Designing a nanobody against HigA

The surface this nanobody was modelled to cover on killer suppression protein HigA, from Enterobacterales, consisted of a helix, the loop following it, and neighbouring strands with an adjoining loop. All structures and binding effects described here were computed, not measured.

HigA sequence: MHNANENLGEKLASKLRARLSDITVADNILALPVGSPEVCFEEGEECITITLLGDKKMGFVCGNTIQPKNQDNTIDWSQVSRIRLVFIGDVK

Starting nanobody sequence: QLQLVESGGGLVQAGGSMRLSCAASGSITLEVGGWHRQAPGKQRELVAAIIGDETYYDDSVKGRFTISRDNTKNTVYLQMNSLKVEDTAVYYCARRLDVFDFTYYWGQGTQVTVSS

The predicted pose of the binder on its target:
Amino acid sequence: MHNANENLGEKLASKLRARLSDITVADNILALPVGSPEVCFEEGEECITITLLGDKKMGFVCGNTIQPKNQDNTIDWSQVSRIRLVFIGDVK
Amino acid sequence: QLQLVESGGGLVQAGGSMRLSCAASGSITLEVGGWHRQAPGKQRELVAAIIGDETYYDDSVKGRFTISRDNTKNTVYLQMNSLKVEDTAVYYCARRLDVFDFTYYWGQGTQVTVSS
Repeated sequence: MHNANENLGEKLASKLRARLSDITVADNILALPVGSPEVCFEEGEECITITLLGDKKMGFVCGNTIQPKNQDNTIDWSQVSRIRLVFIGDVK
Repeated sequence: QLQLVESGGGLVQAGGSMRLSCAASGSITLEVGGWHRQAPGKQRELVAAIIGDETYYDDSVKGRFTISRDNTKNTVYLQMNSLKVEDTAVYYCARRLDVFDFTYYWGQGTQVTVSS
């Protein structure tokens, strides 16, 4: 028997809820135990993505008034104290 | 100046119940509430958290502890039932502005001692 009746919408909503709970208890966005935090650059804007399900991701930008920076002028996400959700969806 | 005032705690026999409270002074609404605990010689660990209607519990307390809040009093509660000796720790209230702000405000700590 195949699982042909699988509800992808329900699974995505469940993953979103789980990731928000993970963020709620994390010290910073890099400390998430799941979701494979990955730095990205979209149109020159540095962001960080968290995987929800397959190719669906949450994307965040740094929300600090003064962005914590590494020597190479990239964001030091371990020191970011506030994030802003800017998309949920396919990365493509 | 924001202050968290913890109340409750003390000595209780195993199997008993206790309720902790964490009231925030000041005008800032803190959307995320939580409790951490630290037993002697151990690292501080998250016990429970609440944001909106969503709750989180560590596996060691799930089914026994309940976190709740009263927004009119800017207060978060931890109801602890079926207490065990291993629940003995200093319990710290931790609050945040919202899920996307990683700045924690900490209470002073409240001793909970569970005797057999």

Numbering runs sequentially along each chain, without an antibody scheme. Each mutant was made from the best design up to that point, the incumbent, and every replacement was in the nanobody.

The first mutant changed valine 99 to lysine in CDR3. The starting design had no reliable placement on HigA, so Val99 had no contacts to assign. The mutant came out behind in the prediction and was dropped. Its placement was also uncertain, leaving no structural explanation.

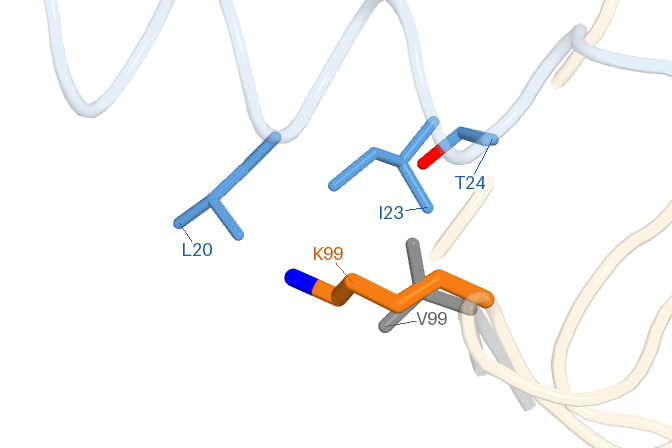
Valine 99 to lysine near HigA Leu20, Ile23 and Thr24, with the old side chain gray, the new one orange and target residues blue. Throughout, dashed lines are the polar contacts of just the one model drawn; a bond that most other predictions lack is treated as absent in the text.

Next came tyrosine 104 to arginine, also in CDR3, where the old residue likewise had no trustworthy contacts. The modelled interface improved greatly, and this mutant became the incumbent. The nanobody now had a defined position, with Arg104 forming a salt bridge to HigA Asp27 and hydrogen bonding to the target backbone at Val25 and Ala26. Arginine's long, positive side chain can serve a carboxylate and backbone carbonyls together, which probably helped anchor CDR3.

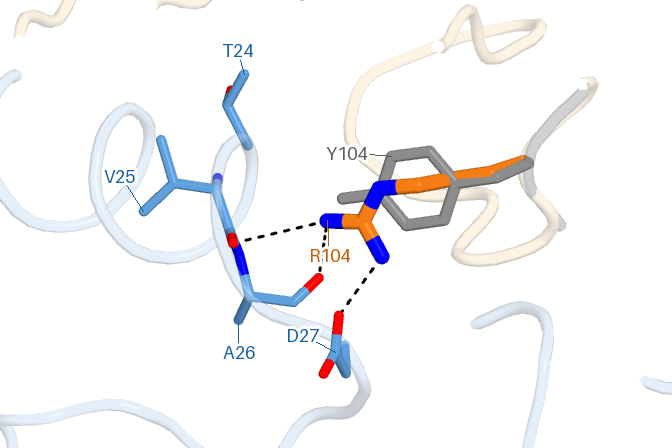
Tyrosine 104 to arginine beside HigA Val25, Ala26 and Asp27.

Changing phenylalanine 102 to histidine altered a CDR3 residue nestled among HigA Ile23, Ala26, Asp27, Asn28, Ile29, Ser81 and Ile83, its backbone hydrogen bonded to that of Ser81. Computed binding went down sharply, and Phe102 stayed. The complex could no longer be modelled with confidence. Histidine's smaller, more polar ring presumably suited this partly hydrophobic pocket poorly.

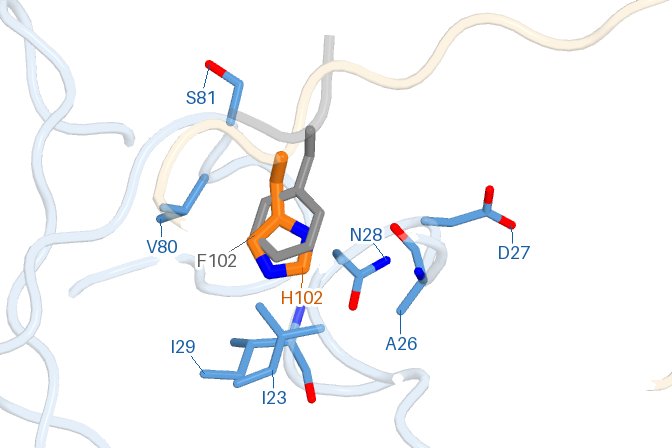
Phenylalanine 102 to histidine among HigA Ile23, Ala26, Ile29 and Ser81.

In CDR1, valine 32 to alanine shortened a side chain that only grazed HigA Thr24. The replacement was predicted to impair binding and was not kept. Ala32 made similarly marginal contact with that threonine, so the contacts did not explain the loss.

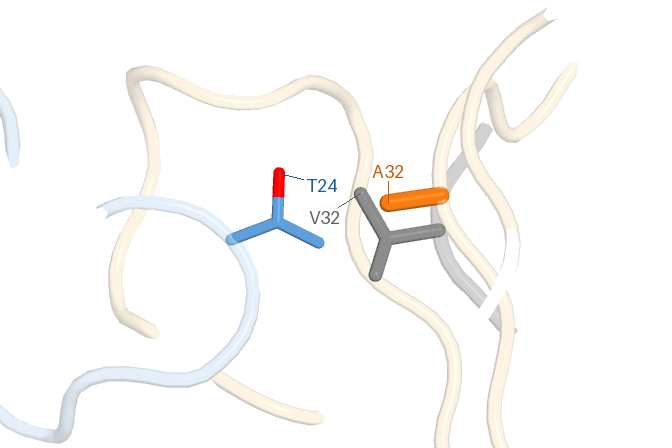
Valine 32 to alanine next to HigA Thr24.

Another mutant took phenylalanine 102 to isoleucine, removing the ring from the pocket lined by HigA Ile23, Ile29 and Ile83. It came out far behind the incumbent in the prediction, and no dependable binding geometry remained. Since isoleucine is hydrophobic too, the pocket probably needed the size and flat shape of phenylalanine as well as its greasiness.

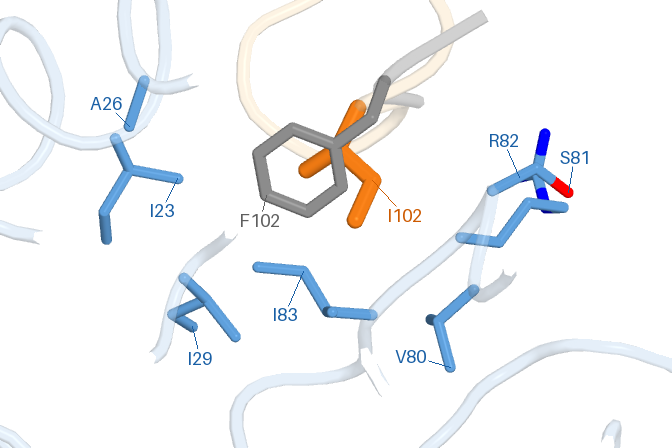
Phenylalanine 102 to isoleucine among HigA Ile23, Ile29, Ser81 and Ile83.

One position along, threonine 103 to lysine replaced a residue that just brushed HigA Ser81. This was predicted to be very damaging, and Thr103 was retained. The nanobody lost its defined placement. So slight an original contact could not account for that, although a long, charged residue might have disturbed the shape of CDR3.

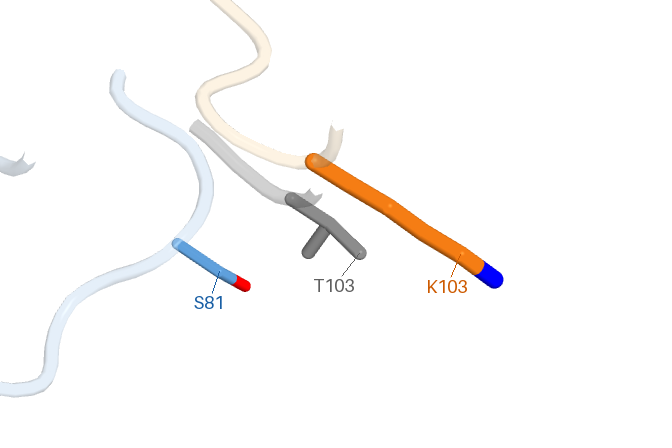
Threonine 103 to lysine near HigA Ser81.

Valine 32 to threonine revisited the light CDR1 contact with HigA Thr24. The modelled interface deteriorated severely, leaving the incumbent in place. There was no credible complex to inspect. Threonine roughly keeps valine's shape but adds a hydroxyl, while alanine had removed bulk, so the position may have needed both volume and nonpolar character, perhaps to support the nanobody's own loops.

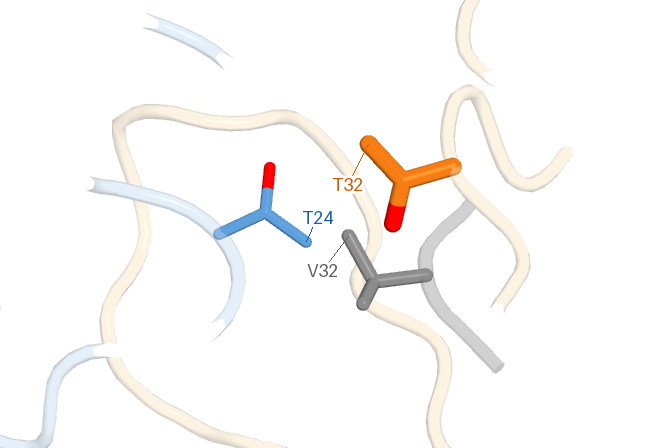
Valine 32 to threonine next to HigA Thr24.

Back in CDR3, arginine 96 to histidine replaced a residue that lay against HigA Thr24 and hydrogen bonded to the target backbone at Ile23, Thr24 and Ala26. Computed binding fell steeply, and the mutant was discarded. Its position on HigA was unresolved. Carbonyls exposed at the end of a helix suit a positive hydrogen bond donor, and the short, usually neutral histidine was probably a poor substitute.

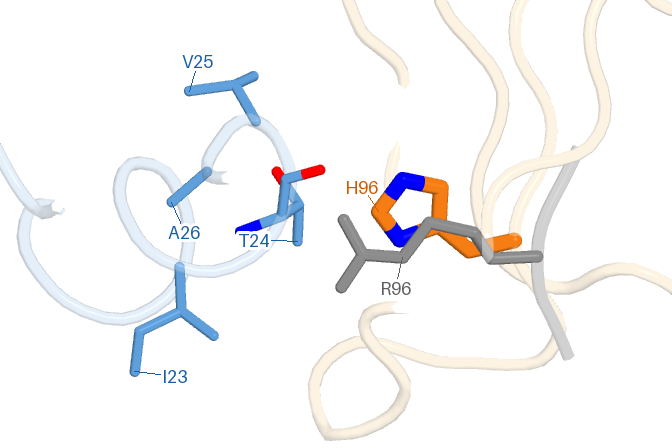
Arginine 96 to histidine beside HigA Ile23, Thr24 and Ala26.

Arginine 96 to tyrosine put a larger aromatic residue at those same backbone contacts. It too was predicted to impair binding badly, so Arg96 stayed. Again no reliable arrangement emerged. Bulk and a hydroxyl apparently could not stand in for arginine's charge and spread of hydrogen bond donors.

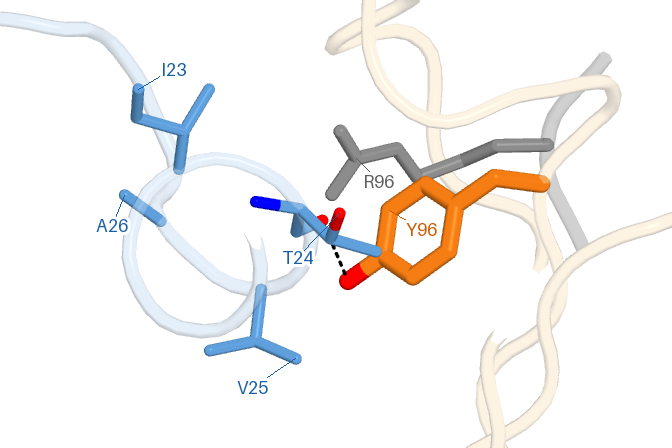
Arginine 96 to tyrosine beside HigA Ile23, Thr24 and Ala26.

The next replacement was phenylalanine 100 to glutamine. This CDR3 ring rested on HigA Leu20, Phe60, Ile83 and Leu85, while its backbone paired with that of Ile83. The mutant came out behind in the prediction and was set aside. Gln100 kept the backbone pairing and packing with Ile83 and hydrogen bonded to the Leu85 backbone, but the other packing disappeared, and nanobody Val99 lost its hold on HigA Ile23 and Thr24. The new hydrogen bond seemingly did not repay the lost hydrophobic contact.

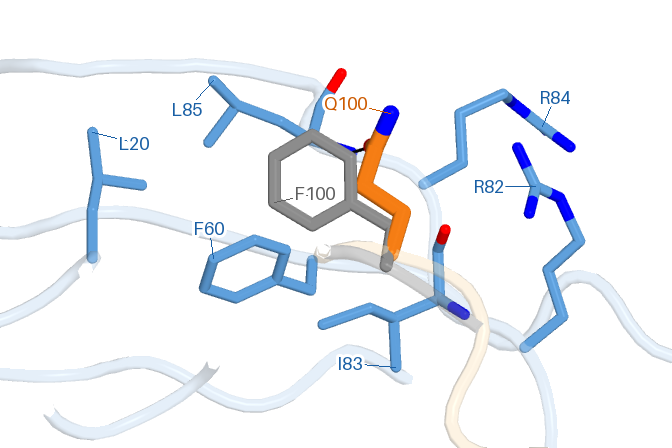
Phenylalanine 100 to glutamine among HigA Leu20, Phe60, Ile83 and Leu85.

Phenylalanine 102 to tyrosine added a hydroxyl to the ring seated among HigA Ile23, Ala26, Ile29 and Ile83. Computed binding went down, and the incumbent stood. Tyr102 hydrogen bonded to the target's Ile23 backbone but no longer packed against Ala26, Ile29 or Ile83. Meanwhile nanobody Arg96 lost its own bond to Ile23, and Arg104 its salt bridge with HigA Asp27. Keeping the ring probably made this milder than histidine or isoleucine, but accommodating the hydroxyl appeared to cost existing interactions.

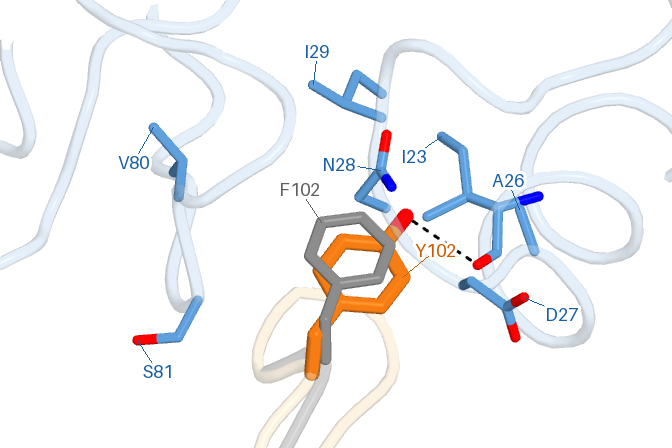
Phenylalanine 102 to tyrosine among HigA Ile23, Asp27, Asn28 and Ser81.

In CDR2, isoleucine 51 to tyrosine changed a residue resting against HigA Thr24. The replacement was predicted to be advantageous and joined Arg104 in a new incumbent. Tyr51 lay against the same threonine. Its broad ring may have covered that surface better, but no new contact explained the gain.

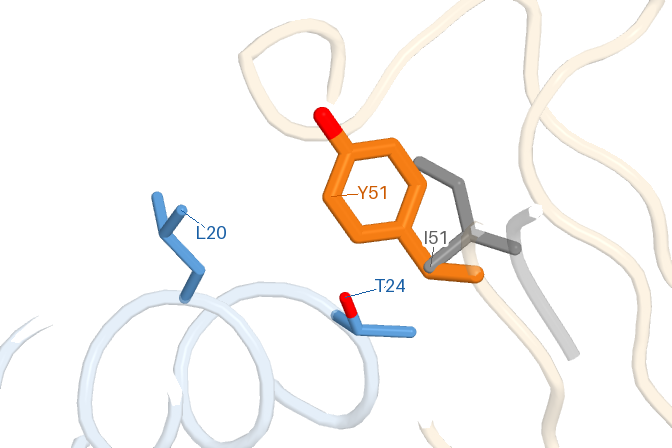
Isoleucine 51 to tyrosine near HigA Leu20 and Thr24.

Arginine 96 to histidine was then tried on this incumbent, where Arg96 packed against HigA Thr24 and hydrogen bonded to the backbone of Ile23 and Thr24. The modelled interface deteriorated greatly, and arginine was kept. This time the complex remained interpretable: His96 scarcely reached Thr24, the hydrogen bonds were gone, and nanobody Val99 no longer packed against HigA Ile23 and Thr24. That suggested Arg96 also helped hold nearby CDR3 residues to the helix.

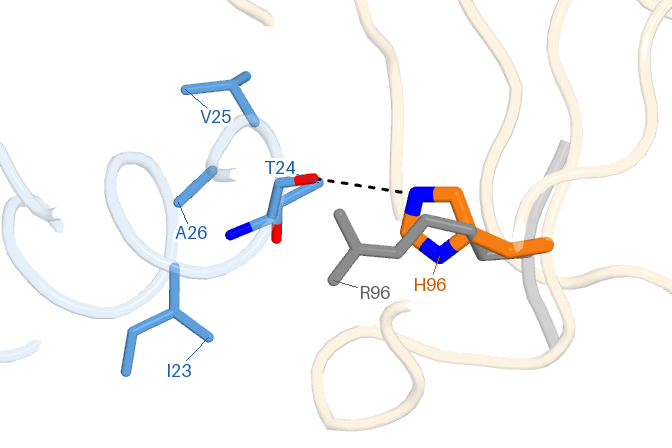
Arginine 96 to histidine with HigA Ile23, Thr24, Val25 and Ala26.

Valine 99 to phenylalanine enlarged a side chain tucked against HigA Leu20, Ile23 and Thr24. In the prediction it came out far behind, and it was not carried forward. Phe99 still met Leu20 and Ile23 but lost Thr24, and nanobody Phe100 lost its packing against Leu20. The extra bulk probably crowded a patch that valine already filled.

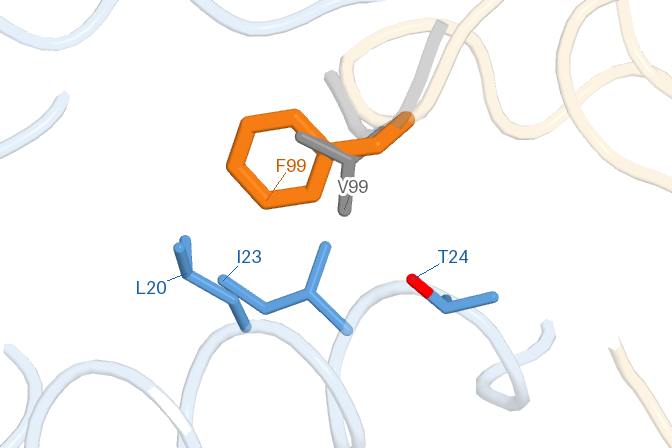
Valine 99 to phenylalanine beside HigA Leu20, Ile23 and Thr24.

Arginine 104 to tyrosine restored the starting residue where arginine engaged HigA Asp27 and the backbone of Val25 and Ala26. The reversion was predicted to impair binding, so Arg104 remained. Tyr104 only skimmed HigA Thr24 and Ala26, and new packing between nanobody Phe100 and HigA Ile23 apparently did not offset the missing polar bonds. Unlike the starting design, this mutant had a defined placement, suggesting that Tyr51, the only difference between them, also helped seat the nanobody.

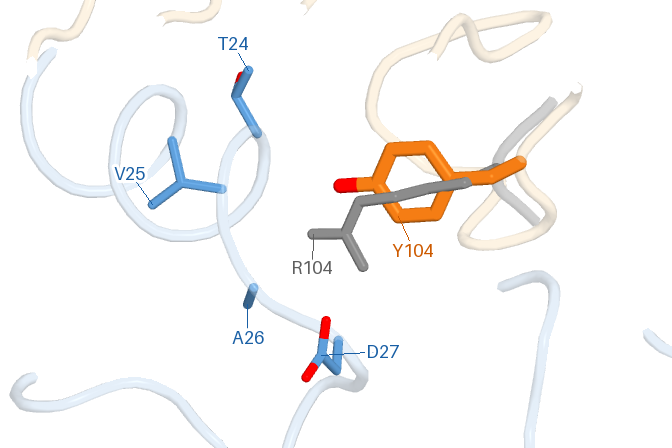
Arginine 104 to tyrosine beside HigA Thr24, Ala26 and Asp27.

Aspartate 101 to asparagine neutralized a CDR3 residue that formed a salt bridge with HigA Arg82. It was predicted to be tolerated, with essentially no change, and the incumbent kept Asp101. Asn101 made only glancing contact with HigA Ser81 and Arg82. The bridge seemed to contribute little, as is common where water competes for charged groups.

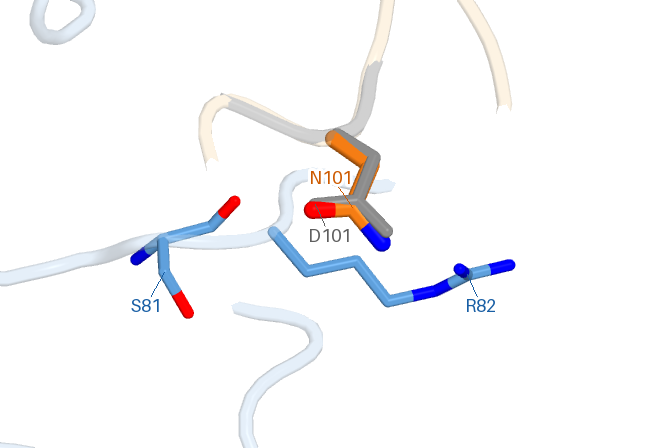
Aspartate 101 to asparagine near HigA Ser81 and Arg82.

Tyrosine 56 to glutamine replaced a CDR2 ring that leaned on HigA Val25. Computed binding went up, and the mutant became the incumbent. Gln56 preserved that packing and added hydrogen bonds to the side chain and backbone of HigA Ser21, while nanobody Val32 settled against HigA Thr24. A flexible amide likely suited this spot because it could satisfy the serine without abandoning the valine.

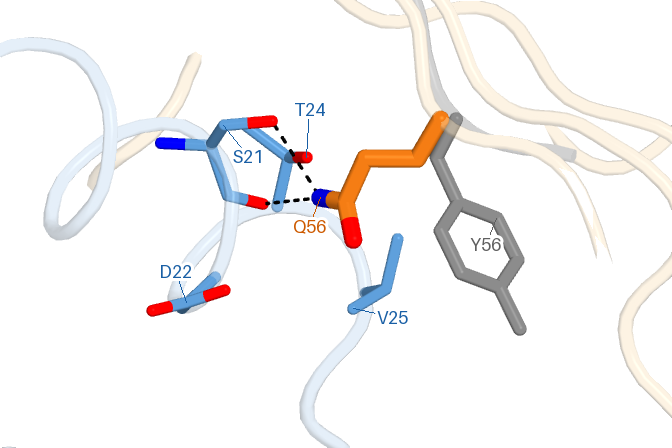
Tyrosine 56 to glutamine beside HigA Ser21, Thr24 and Val25.

The best design overall combined tyrosine 104 to arginine, isoleucine 51 to tyrosine and tyrosine 56 to glutamine. It came out far ahead of the start in the prediction, with a confidently modelled interface.

Final nanobody sequence: QLQLVESGGGLVQAGGSMRLSCAASGSITLEVGGWHRQAPGKQRELVAAIYGDETQYDDSVKGRFTISRDNTKNTVYLQMNSLKVEDTAVYYCARRLDVFDFTRYWGQGTQVTVSS

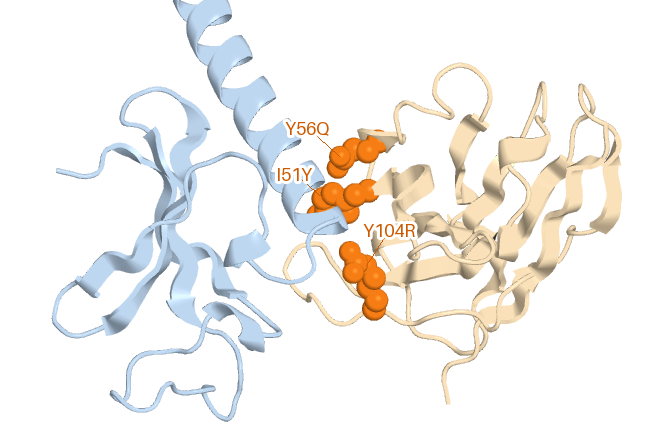
The whole final complex, with HigA pale blue, the nanobody pale orange and side chains that differ from the start as orange spheres.

Against this surface, the predictions favored a hydrophobic CDR3 core flanked by arginines. Nanobody position 102 did best with phenylalanine in the pocket around HigA Ile23, Ile29 and Ile83, position 100 with phenylalanine against HigA Leu20, Phe60 and Leu85, and position 99 with a compact valine. Nanobody Arg96 and Arg104 supplied long, positive donors for the target backbone at the helix end, with Arg104 also pairing with HigA Asp27.

Around that core, the predictions favored nanobody Val32 and Tyr51 against HigA Thr24, Gln56 at HigA Ser21, and threonine over lysine at position 103, while the charge on nanobody Asp101 appeared dispensable. The final model also had salt bridges from nanobody Glu54 to HigA Arg17 and from nanobody Asp98 to HigA Arg82, plus framework Leu46 against HigA Val25, but these went untested. The changes to avoid, by these predictions, were swapping either arginine for a ring, putting polar groups in the phenylalanine sites, removing the ring at 102, enlarging residue 99, and making residue 32 smaller or polar.